Nanobody design against a Phaeodactylibacter nucleotidyl transferase domain protein

The surface covered by the nanobody comprised a largely hydrophobic helix face, a neighboring strand and the loop that follows it. It belonged to a polymerase nucleotidyl transferase domain-containing protein from Phaeodactylibacter.

Target sequence: MEHSIFETNRTALQSICEKYRVSKLFAFGSVTTARFDYDKSDLDLMVELEHMPPIQKGEYLMAIWNELEQLFGRKVDLLTDQPIQNPYFRSEVFSTRQLIFDGQRKEVSC

Starting nanobody: DVQLQESGGGSVQAGGSLTLSCTASGLIFSIYWAGWYRQAPGKERELIATIESDGITDYKDSVQGRFIITRDNTGDNTKSTVTLQMNRLKPEDTAVYYCNTYDEYRGRFTWGQGTRVTVSS

Predicted structure:
């Protein structure tokens, strides 16, 4: 159950991640737990990109965000690899996050 | 939610200067990045200047050395202003300019409504 939305969209998700040079994509928060509300919950993702100039990173982050919202048909909160300052939010992210795409393997993990 | 208000567009002759402003409200923290996009008639919207949460800036080659992006988010976190100083304007800079912000805490992007800049030869 925890990865069903990602498996359903495996091919498109992999295509997006490869197109924008994603090195890792994680899911976290409620989508990784029994609390996920398939009708109402936003999708919480965290993305790491390959190294690139800041202007290109900005372009790619926007494009990834738009395409993920279109793919999943819901709001996507897309975090980056920037430091998380709120300790409760940091604890939630790192205690629940699950690898969804690994750019070294070019694979969606479900 | 973050809300943006842009200002500073207008008409100017080539060689002139304009200053665009974008005021963001509703930020949870002062940490975020912002960018200025522009869309010329018949062209796709392009990111031309960005300022990251740590203050690092980057520019497209077409505006490097002429445009300066800055951000003032010291003090009260309920509002933050991003500014684009545009110098030595050229007719090719004619476009609608859009402010875009990314709230790194919420993981969300917000667009401004756009402000028109016209540079006559």
């Amino acid at each position: 159950m925890e990865h069903s939305i990602f498996e359903t969209n495996r091919t498109a998700l992999q295509s997006i991640c490869e197109k924008y040079r994603v090195s890792k994509l994680f899911a976290f928060g409620s989508v990784t737990t029994a609390r996920f509300d398939y009708d109402k919950s936003d999708l919480d993702l965290m993305v790491e990109l390959e190294h690139m100039p800041p202007i290109q990173k900005g372009e790619y982050l926007m494009a990834i965000w738009n395409e993920l919202e279109q793919l999943f048909g819901r709001k996507v909160d897309l975090l980056t690899d920037q430091p998380i300052q709120n300790p409760y939010f940091r604890s939630e992210v790192f205690s629940t996050r699950q690898l969804i795409f690994d750019g070294q393997r070019k694979e969606v993990s479900c | 939610d973050v809300q943006l208000q842009e200002s500073g567009g207008g008409s100017v002759q080539a060689g002139g200067s304009l200053t665009l402003s974008c005021t963001a409200s509703g930020l949870i923290f002062s940490i975020y990045w912002a960018g200025w996009y522009r869309q010329a008639p018949g062209k796709e919207r392009e990111l031309i200047a960005t300022i990251e949460s740590d203050g690092i800036t980057d520019y497209k080659d077409s505006v490097q050395g002429r445009f300066i992006i800055t951000r003032d988010n010291t003090g009260d976190n309920t509002k933050s202003t991003v500014t684009l100083q545009m110098n030595r304007l050229k007719p090719e800079d004619t476009a609608v300019y859009y402010c875009n912000t990314y709230d790194e805490y919420r993981g969300r992007f917000t667009w401004g409504q756009g402000t028109r800049v016209t540079v006559s030869s």

All structures and changes in binding described here were predicted, and none was measured. Numbering is sequential along each chain and follows no antibody scheme. Every replacement was in the binder, and each variant was made from and compared with the working design, the best up to that point.

The first variant combined p.Glu104Leu, p.Gly107Asp and p.Arg108Lys in CDR3. Glu104 had rested against target Gln82, Gly107 had shared a backbone hydrogen bond with target Leu78, and Arg108 had sat near the like charge of target Lys75. The variant scored far below the starting design. It could not be placed reliably on the target, so the cause remained open.

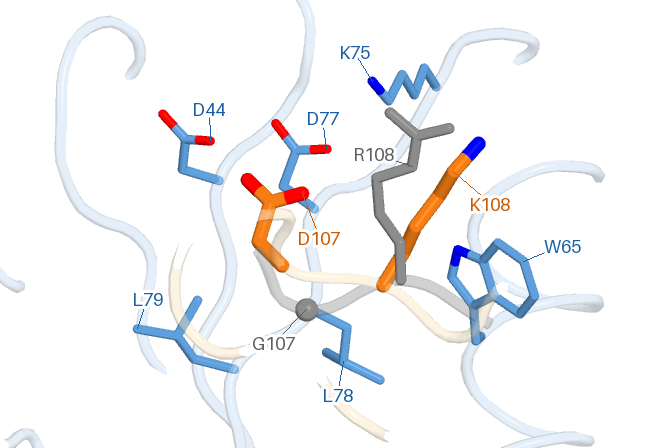
Replacements p.Gly107Asp and p.Arg108Lys near target Lys75, Asp77 and Leu78, with old side chains gray, new ones orange and target residues blue. The close-ups each come from a single predicted structure, whose polar contacts are dashed; the description keeps to bonds found in a majority of the models.

Replacement p.Phe109Ile changed a CDR3 ring that lay against Leu61, Met62 and Trp65 of the target helix. It was predicted to be deleterious, and no dependable pose emerged. A smaller, branched side chain probably covered this broad hydrophobic patch less well.

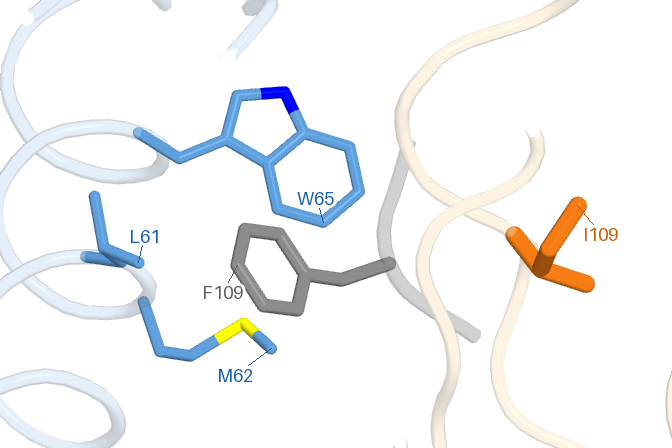
Replacement p.Phe109Ile beside target Leu61, Met62 and Trp65.

In CDR1, p.Trp33Phe altered the residue lying over target Gly58. The change was computed to be favorable and entered the working design. Phe33 kept the same contact, so the contacts did not explain the gain, though the smaller ring may have fitted more easily against the helix.

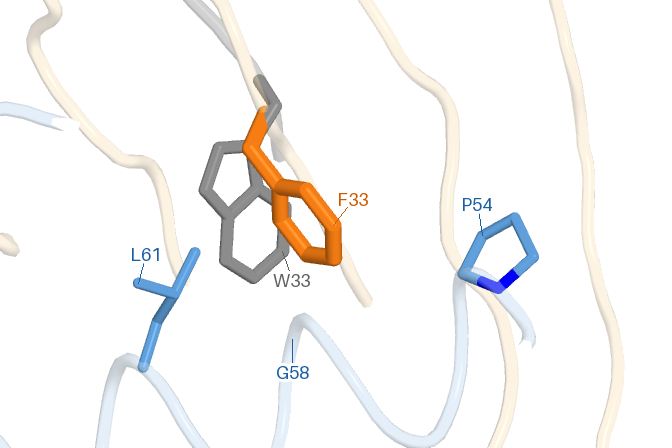
Replacement p.Trp33Phe with target Pro54, Gly58 and Leu61.

Tyrosines were introduced together through p.Phe33Tyr, p.Thr50Tyr and p.Phe109Tyr. The old residues had touched, respectively, target Gly58, Ile55 and the patch of Leu61, Met62 and Trp65. This combination was predicted to be strongly deleterious and gave no trustworthy pose. Crowding at binder position 50 or burial of the new hydroxyls could have been responsible.

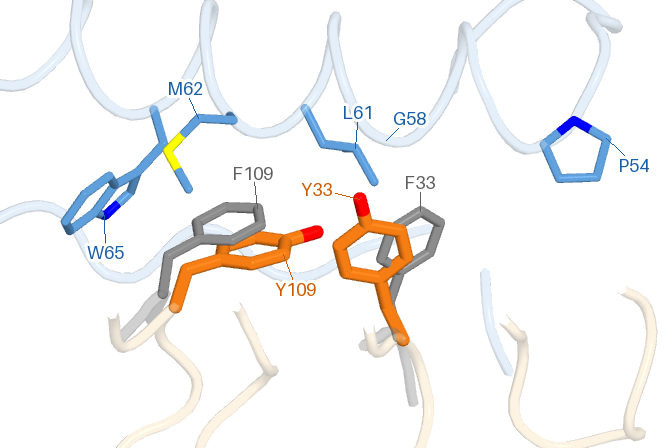
Replacements p.Phe109Tyr and p.Phe33Tyr, laid onto the earlier design's pose, near target Gly58, Leu61, Met62 and Trp65.

Another variant carried p.Glu52Val and p.Ile56Glu in CDR2, with p.Glu104Asn. Glu52 and Ile56 had only grazed target Pro54, while Glu104 now made marginal contact with target Leu79, Gln82 and Pro83. It scored above the working design and replaced it. Val52 and Glu56 both settled against target Pro54, and Asn104 hydrogen-bonded to the backbone of target Gln82. Better cover of the nonpolar proline and a short amide suited to the loop backbone may each have helped.

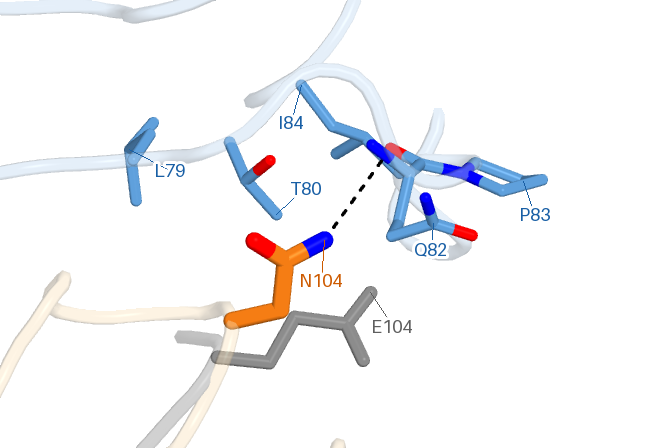
Replacement p.Glu104Asn among target Leu79, Thr80, Gln82 and Pro83.

Next came p.Phe29Gln, p.Tyr32Val and p.Tyr59Phe. Phe29 had lacked a stable contact, Tyr32 had leaned on and hydrogen-bonded to target Gln82, and Tyr59 had brushed target Ile55. The set was predicted to be beneficial and was carried forward. Gln29 lightly touched target Gln85, Val32 met target Gln82 without the hydrogen bond, and Phe59 behaved as the tyrosine had. Binder Phe33 shifted from target Gly58 to Lys57 and Gln82, and binder Tyr102 reached target Leu61. The smaller valine may have let its neighbors reseat, but its effect was not isolated.

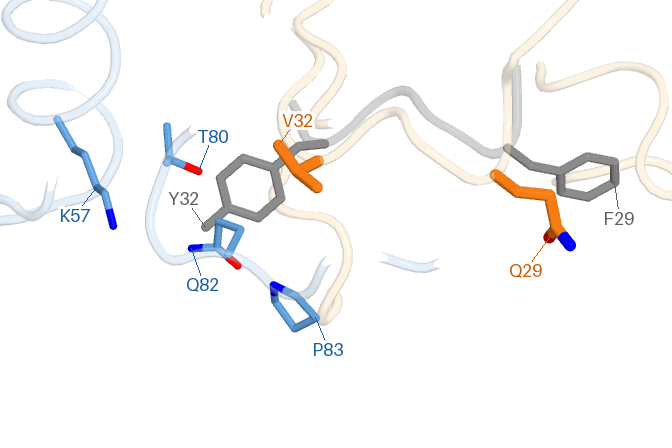
Replacements p.Tyr32Val and p.Phe29Gln with target Lys57, Thr80, Gln82 and Pro83.

Replacements p.Glu56Asp, p.Asn104Leu and p.Arg108Lys were made together. Glu56 had contacted target Pro54, Asn104 had hydrogen-bonded to target Thr80 and Gln82, and Arg108 had formed a salt bridge with target Asp77. The result was computed to be highly unfavorable, with no reliable placement. A leucine side chain cannot form hydrogen bonds, making it a plausible cause, although the other replacements also shortened contacting side chains.

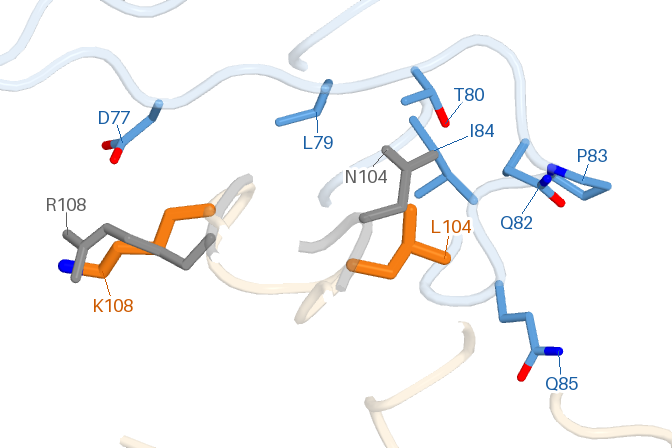
Replacements p.Asn104Leu and p.Arg108Lys near target Asp77, Thr80 and Gln82.

With p.Val32Ala, p.Arg106Thr and p.Gly107Arg, the contacts involved were Val32 on target Gln82, Arg106 faintly on target Asp77 and Leu79, and the Gly107 backbone bond to target Leu78. This variant scored far below the working design. Ala32 still met target Gln82, and Thr106 skimmed target Asp77. Arg107 formed salt bridges with target Asp44 and Asp77 but lost the backbone bond, while binder Phe33 and Tyr102 lost some packing. The new charge pairs apparently did not compensate for poorer seating.

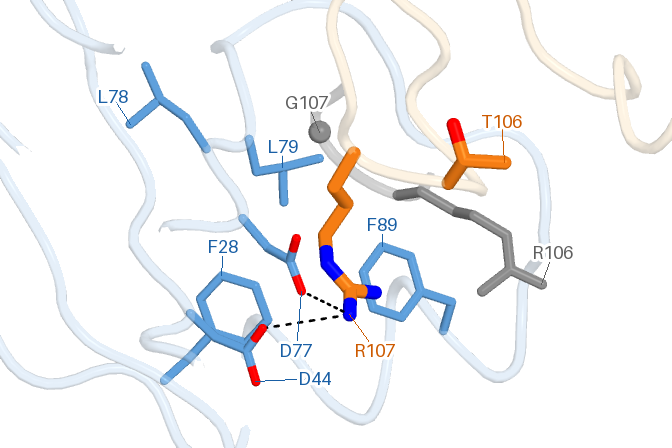
Replacements p.Gly107Arg and p.Arg106Thr with target Asp44, Asp77, Leu78 and Phe89.

Aromatic rings were exchanged in p.Phe33Leu, p.Phe59Val and p.Tyr102Gly. Phe33 had lain against target Lys57, Leu61 and Gln82, and Phe59 had grazed target Ile55. Tyr102 had contacted target Leu61 and Thr80 and hydrogen-bonded to the backbone of target Leu78. Together they were predicted to be strongly deleterious. Leu33 and Val59 made only faint contacts, Gly102 made no stable one, and binder Asn104 lost its bonds to target Thr80. Removing so much bulk probably left the interface underfilled.

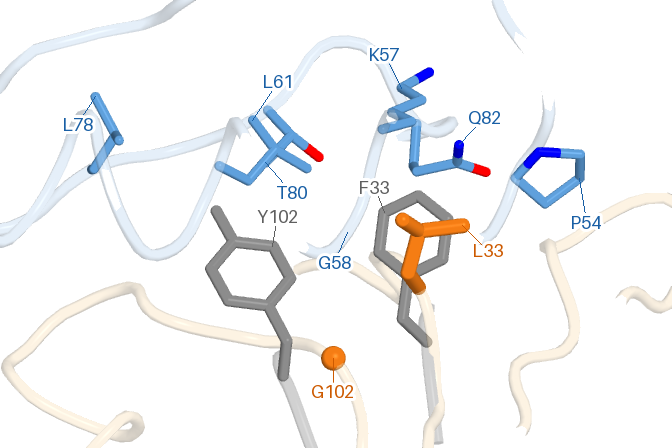
Replacements p.Phe33Leu and p.Tyr102Gly near target Lys57, Leu61, Leu78 and Thr80.

On its own, p.Tyr102Leu replaced that same tyrosine, with its contacts to target Leu61, Leu78 and Thr80. It scored above the working design and was kept. Leu102 retained only the packing against target Thr80, so the hydrogen bond seemed dispensable. The contacts offered no explanation for the gain, but a compact hydrophobic group may have been easier to accommodate.

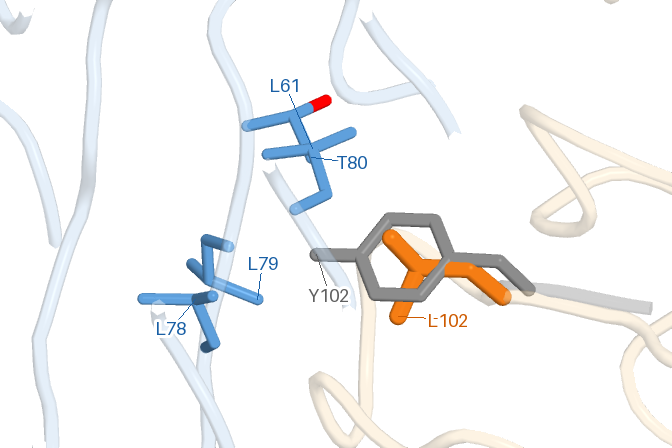
Replacement p.Tyr102Leu beside target Leu61, Leu78 and Thr80.

The combination p.Gln29Lys, p.Phe33Arg and p.Tyr105Gly followed. Gln29 had brushed target Gln85, Phe33 had covered target Lys57, Leu61 and Gln82, and Tyr105 had rested on target Phe89. It was computed to be very unfavorable. Lys29 stayed peripheral, Gly105 lost contact, and the bond between binder Gly107 and target Leu78 disappeared. Arg33 hydrogen-bonded to the backbone of target Pro54 but lay close to target Lys57, so charge repulsion may have compounded the lost packing.

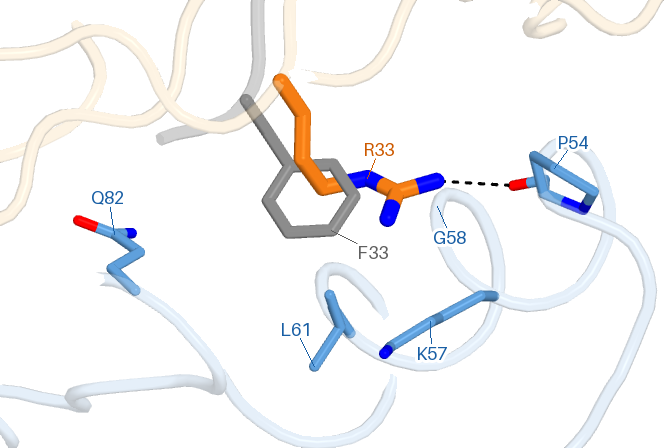
Replacement p.Phe33Arg with target Pro54, Lys57 and Leu61.

A further variant joined p.Val32Asn, p.Gly107Arg and p.Phe109Tyr, at residues that had engaged target Gln82, the target Leu78 backbone and the hydrophobic helix patch, respectively. It scored far below the working design. Asn32 gained hydrogen bonds to target Pro83 and Gln85, but Arg107 found no lasting partner, Tyr109 lost target Leu61, and binder Asn104 lost its hydrogen bonds. The pattern suggested that CDR3 had been displaced.

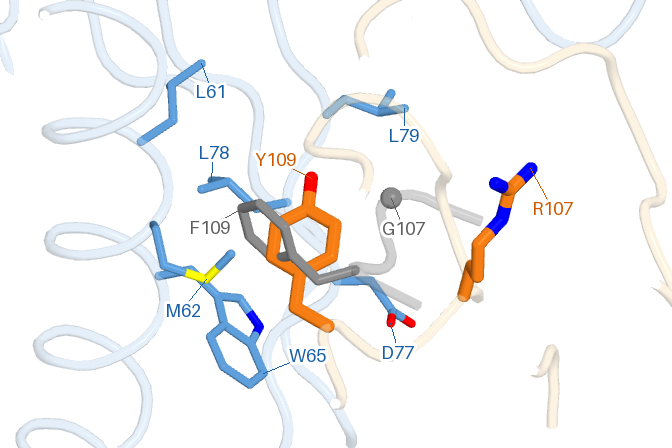
Replacements p.Phe109Tyr and p.Gly107Arg near target Leu61, Met62, Trp65 and Leu78.

Replacements p.Asp58Ser, p.Asn104Gln and p.Gly107Glu each changed a residue bonded to the target backbone, at Ile55, at Thr80 and Gln82, and at Leu78, respectively. They were predicted to be severely deleterious, and the modelled pose was uncertain. Disturbing several geometrically demanding bonds at once was a likely reason.

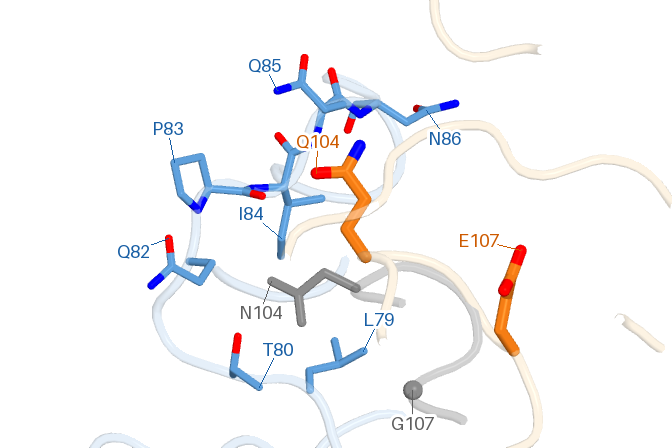
Replacements p.Asn104Gln and p.Gly107Glu, laid onto the earlier design's pose, with target Leu79, Thr80 and Gln82.

In p.Val32Leu, p.Val52Glu and p.Ser53Arg, every side chain grew. Val32 had contacted target Gln82, Val52 had covered target Pro54, and Ser53 had just reached target Gln82. The variant was computed to be highly unfavorable. Glu52 kept its packing and bonded to target Gln82, and Arg53 met target Pro83, but Leu32 lost contact and binder Asn104 again lost its hydrogen bonds. The longer side chains may have pushed the target loop out of alignment with CDR3.

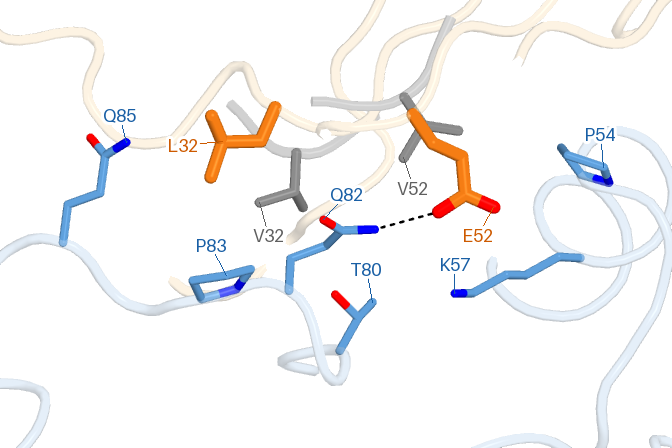
Replacements p.Val52Glu and p.Val32Leu near target Pro54, Gln82 and Pro83.

Replacement p.Thr50Ser removed one methyl group from a CDR2 residue seated against target Pro54 and Ile55. It scored far below the working design. Ser50 gained a hydrogen bond to the backbone of target Ile55 but stopped packing against that residue, and binder Phe33 moved from target Lys57, Leu61 and Gln82 back to Gly58. The methyl probably helped set how the binder sat on the helix.

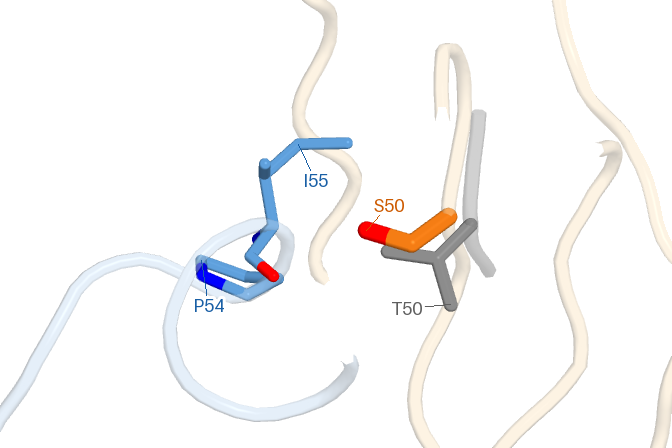
Replacement p.Thr50Ser beside target Pro54 and Ile55.

Acidic residues were exchanged through p.Glu56Phe, p.Asp58Leu and p.Asp103Tyr. Glu56 and Asp58 had contacted target Pro54, Asp58 had also packed against and hydrogen-bonded to target Ile55, and Asp103 had grazed target Leu78 and Leu79. The set was predicted to be strongly deleterious and yielded no credible pose. Exposed backbone amides at the start of a helix suit a carboxylate, so losing binder Asp58 may have mattered.

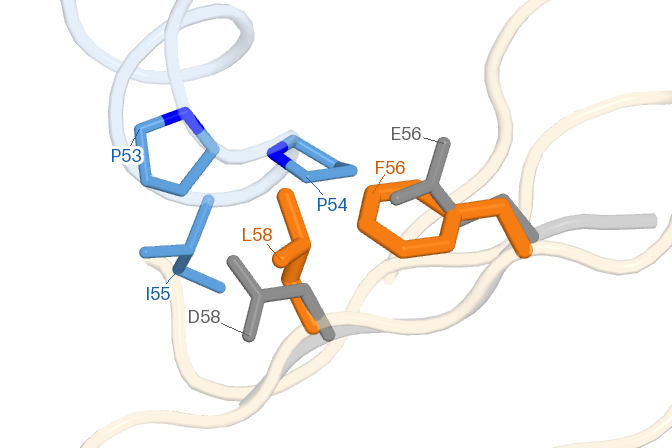
Replacements p.Asp58Leu and p.Glu56Phe, laid onto the earlier design's pose, with target Pro53, Pro54 and Ile55.

The best design overall carried p.Phe29Gln, p.Tyr32Val, p.Trp33Phe, p.Glu52Val, p.Ile56Glu, p.Tyr59Phe, p.Tyr102Leu and p.Glu104Asn. It scored far above the start, and its interface was predicted with confidence.

Final nanobody: DVQLQESGGGSVQAGGSLTLSCTASGLIQSIVFAGWYRQAPGKERELIATIVSDGETDFKDSVQGRFIITRDNTGDNTKSTVTLQMNRLKPEDTAVYYCNTLDNYRGRFTWGQGTRVTVSS

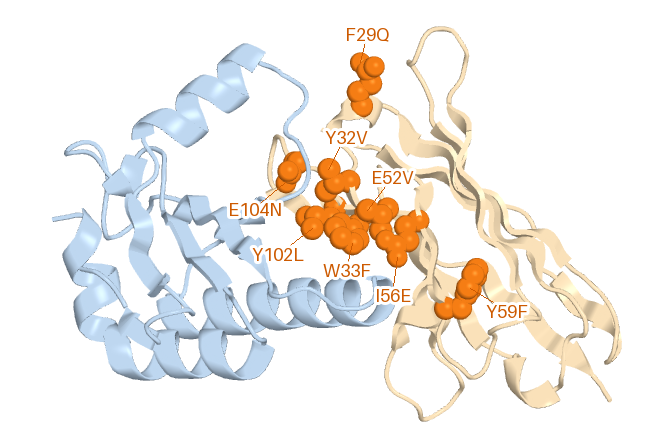
The whole final complex, with the target pale blue, the binder pale orange and side chains that differ from the start as orange spheres.

On the target helix, the predictions favored closely fitted nonpolar groups: binder Phe109 over target Leu61, Met62 and Trp65, binder Phe33 by target Lys57 and Leu61, and binder Thr50 and Val52 around target Pro54. Binder Asp58 supplied a bond to the helix backbone. Framework Leu47 and Trp111 added packing and framework Lys60 paired with target Glu59, though none of these three was varied. Along the strand and loop, the preferred design placed Gly107 against the target Leu78 backbone, Leu102 on target Thr80 and the short amide of Asn104 at target Thr80 and Gln82, with Tyr105 on nearby target Phe89.

Single replacements supported the choices at binder positions 33, 50, 102 and 109, while the rest were inferred from combinations and contacts. The predictions argued against trimming binder Thr50 or Phe109, putting a charged side chain at binder position 107, and accepting new salt bridges or hydrogen bonds at the cost of close packing or the bonds made by binder Asn104 and Gly107.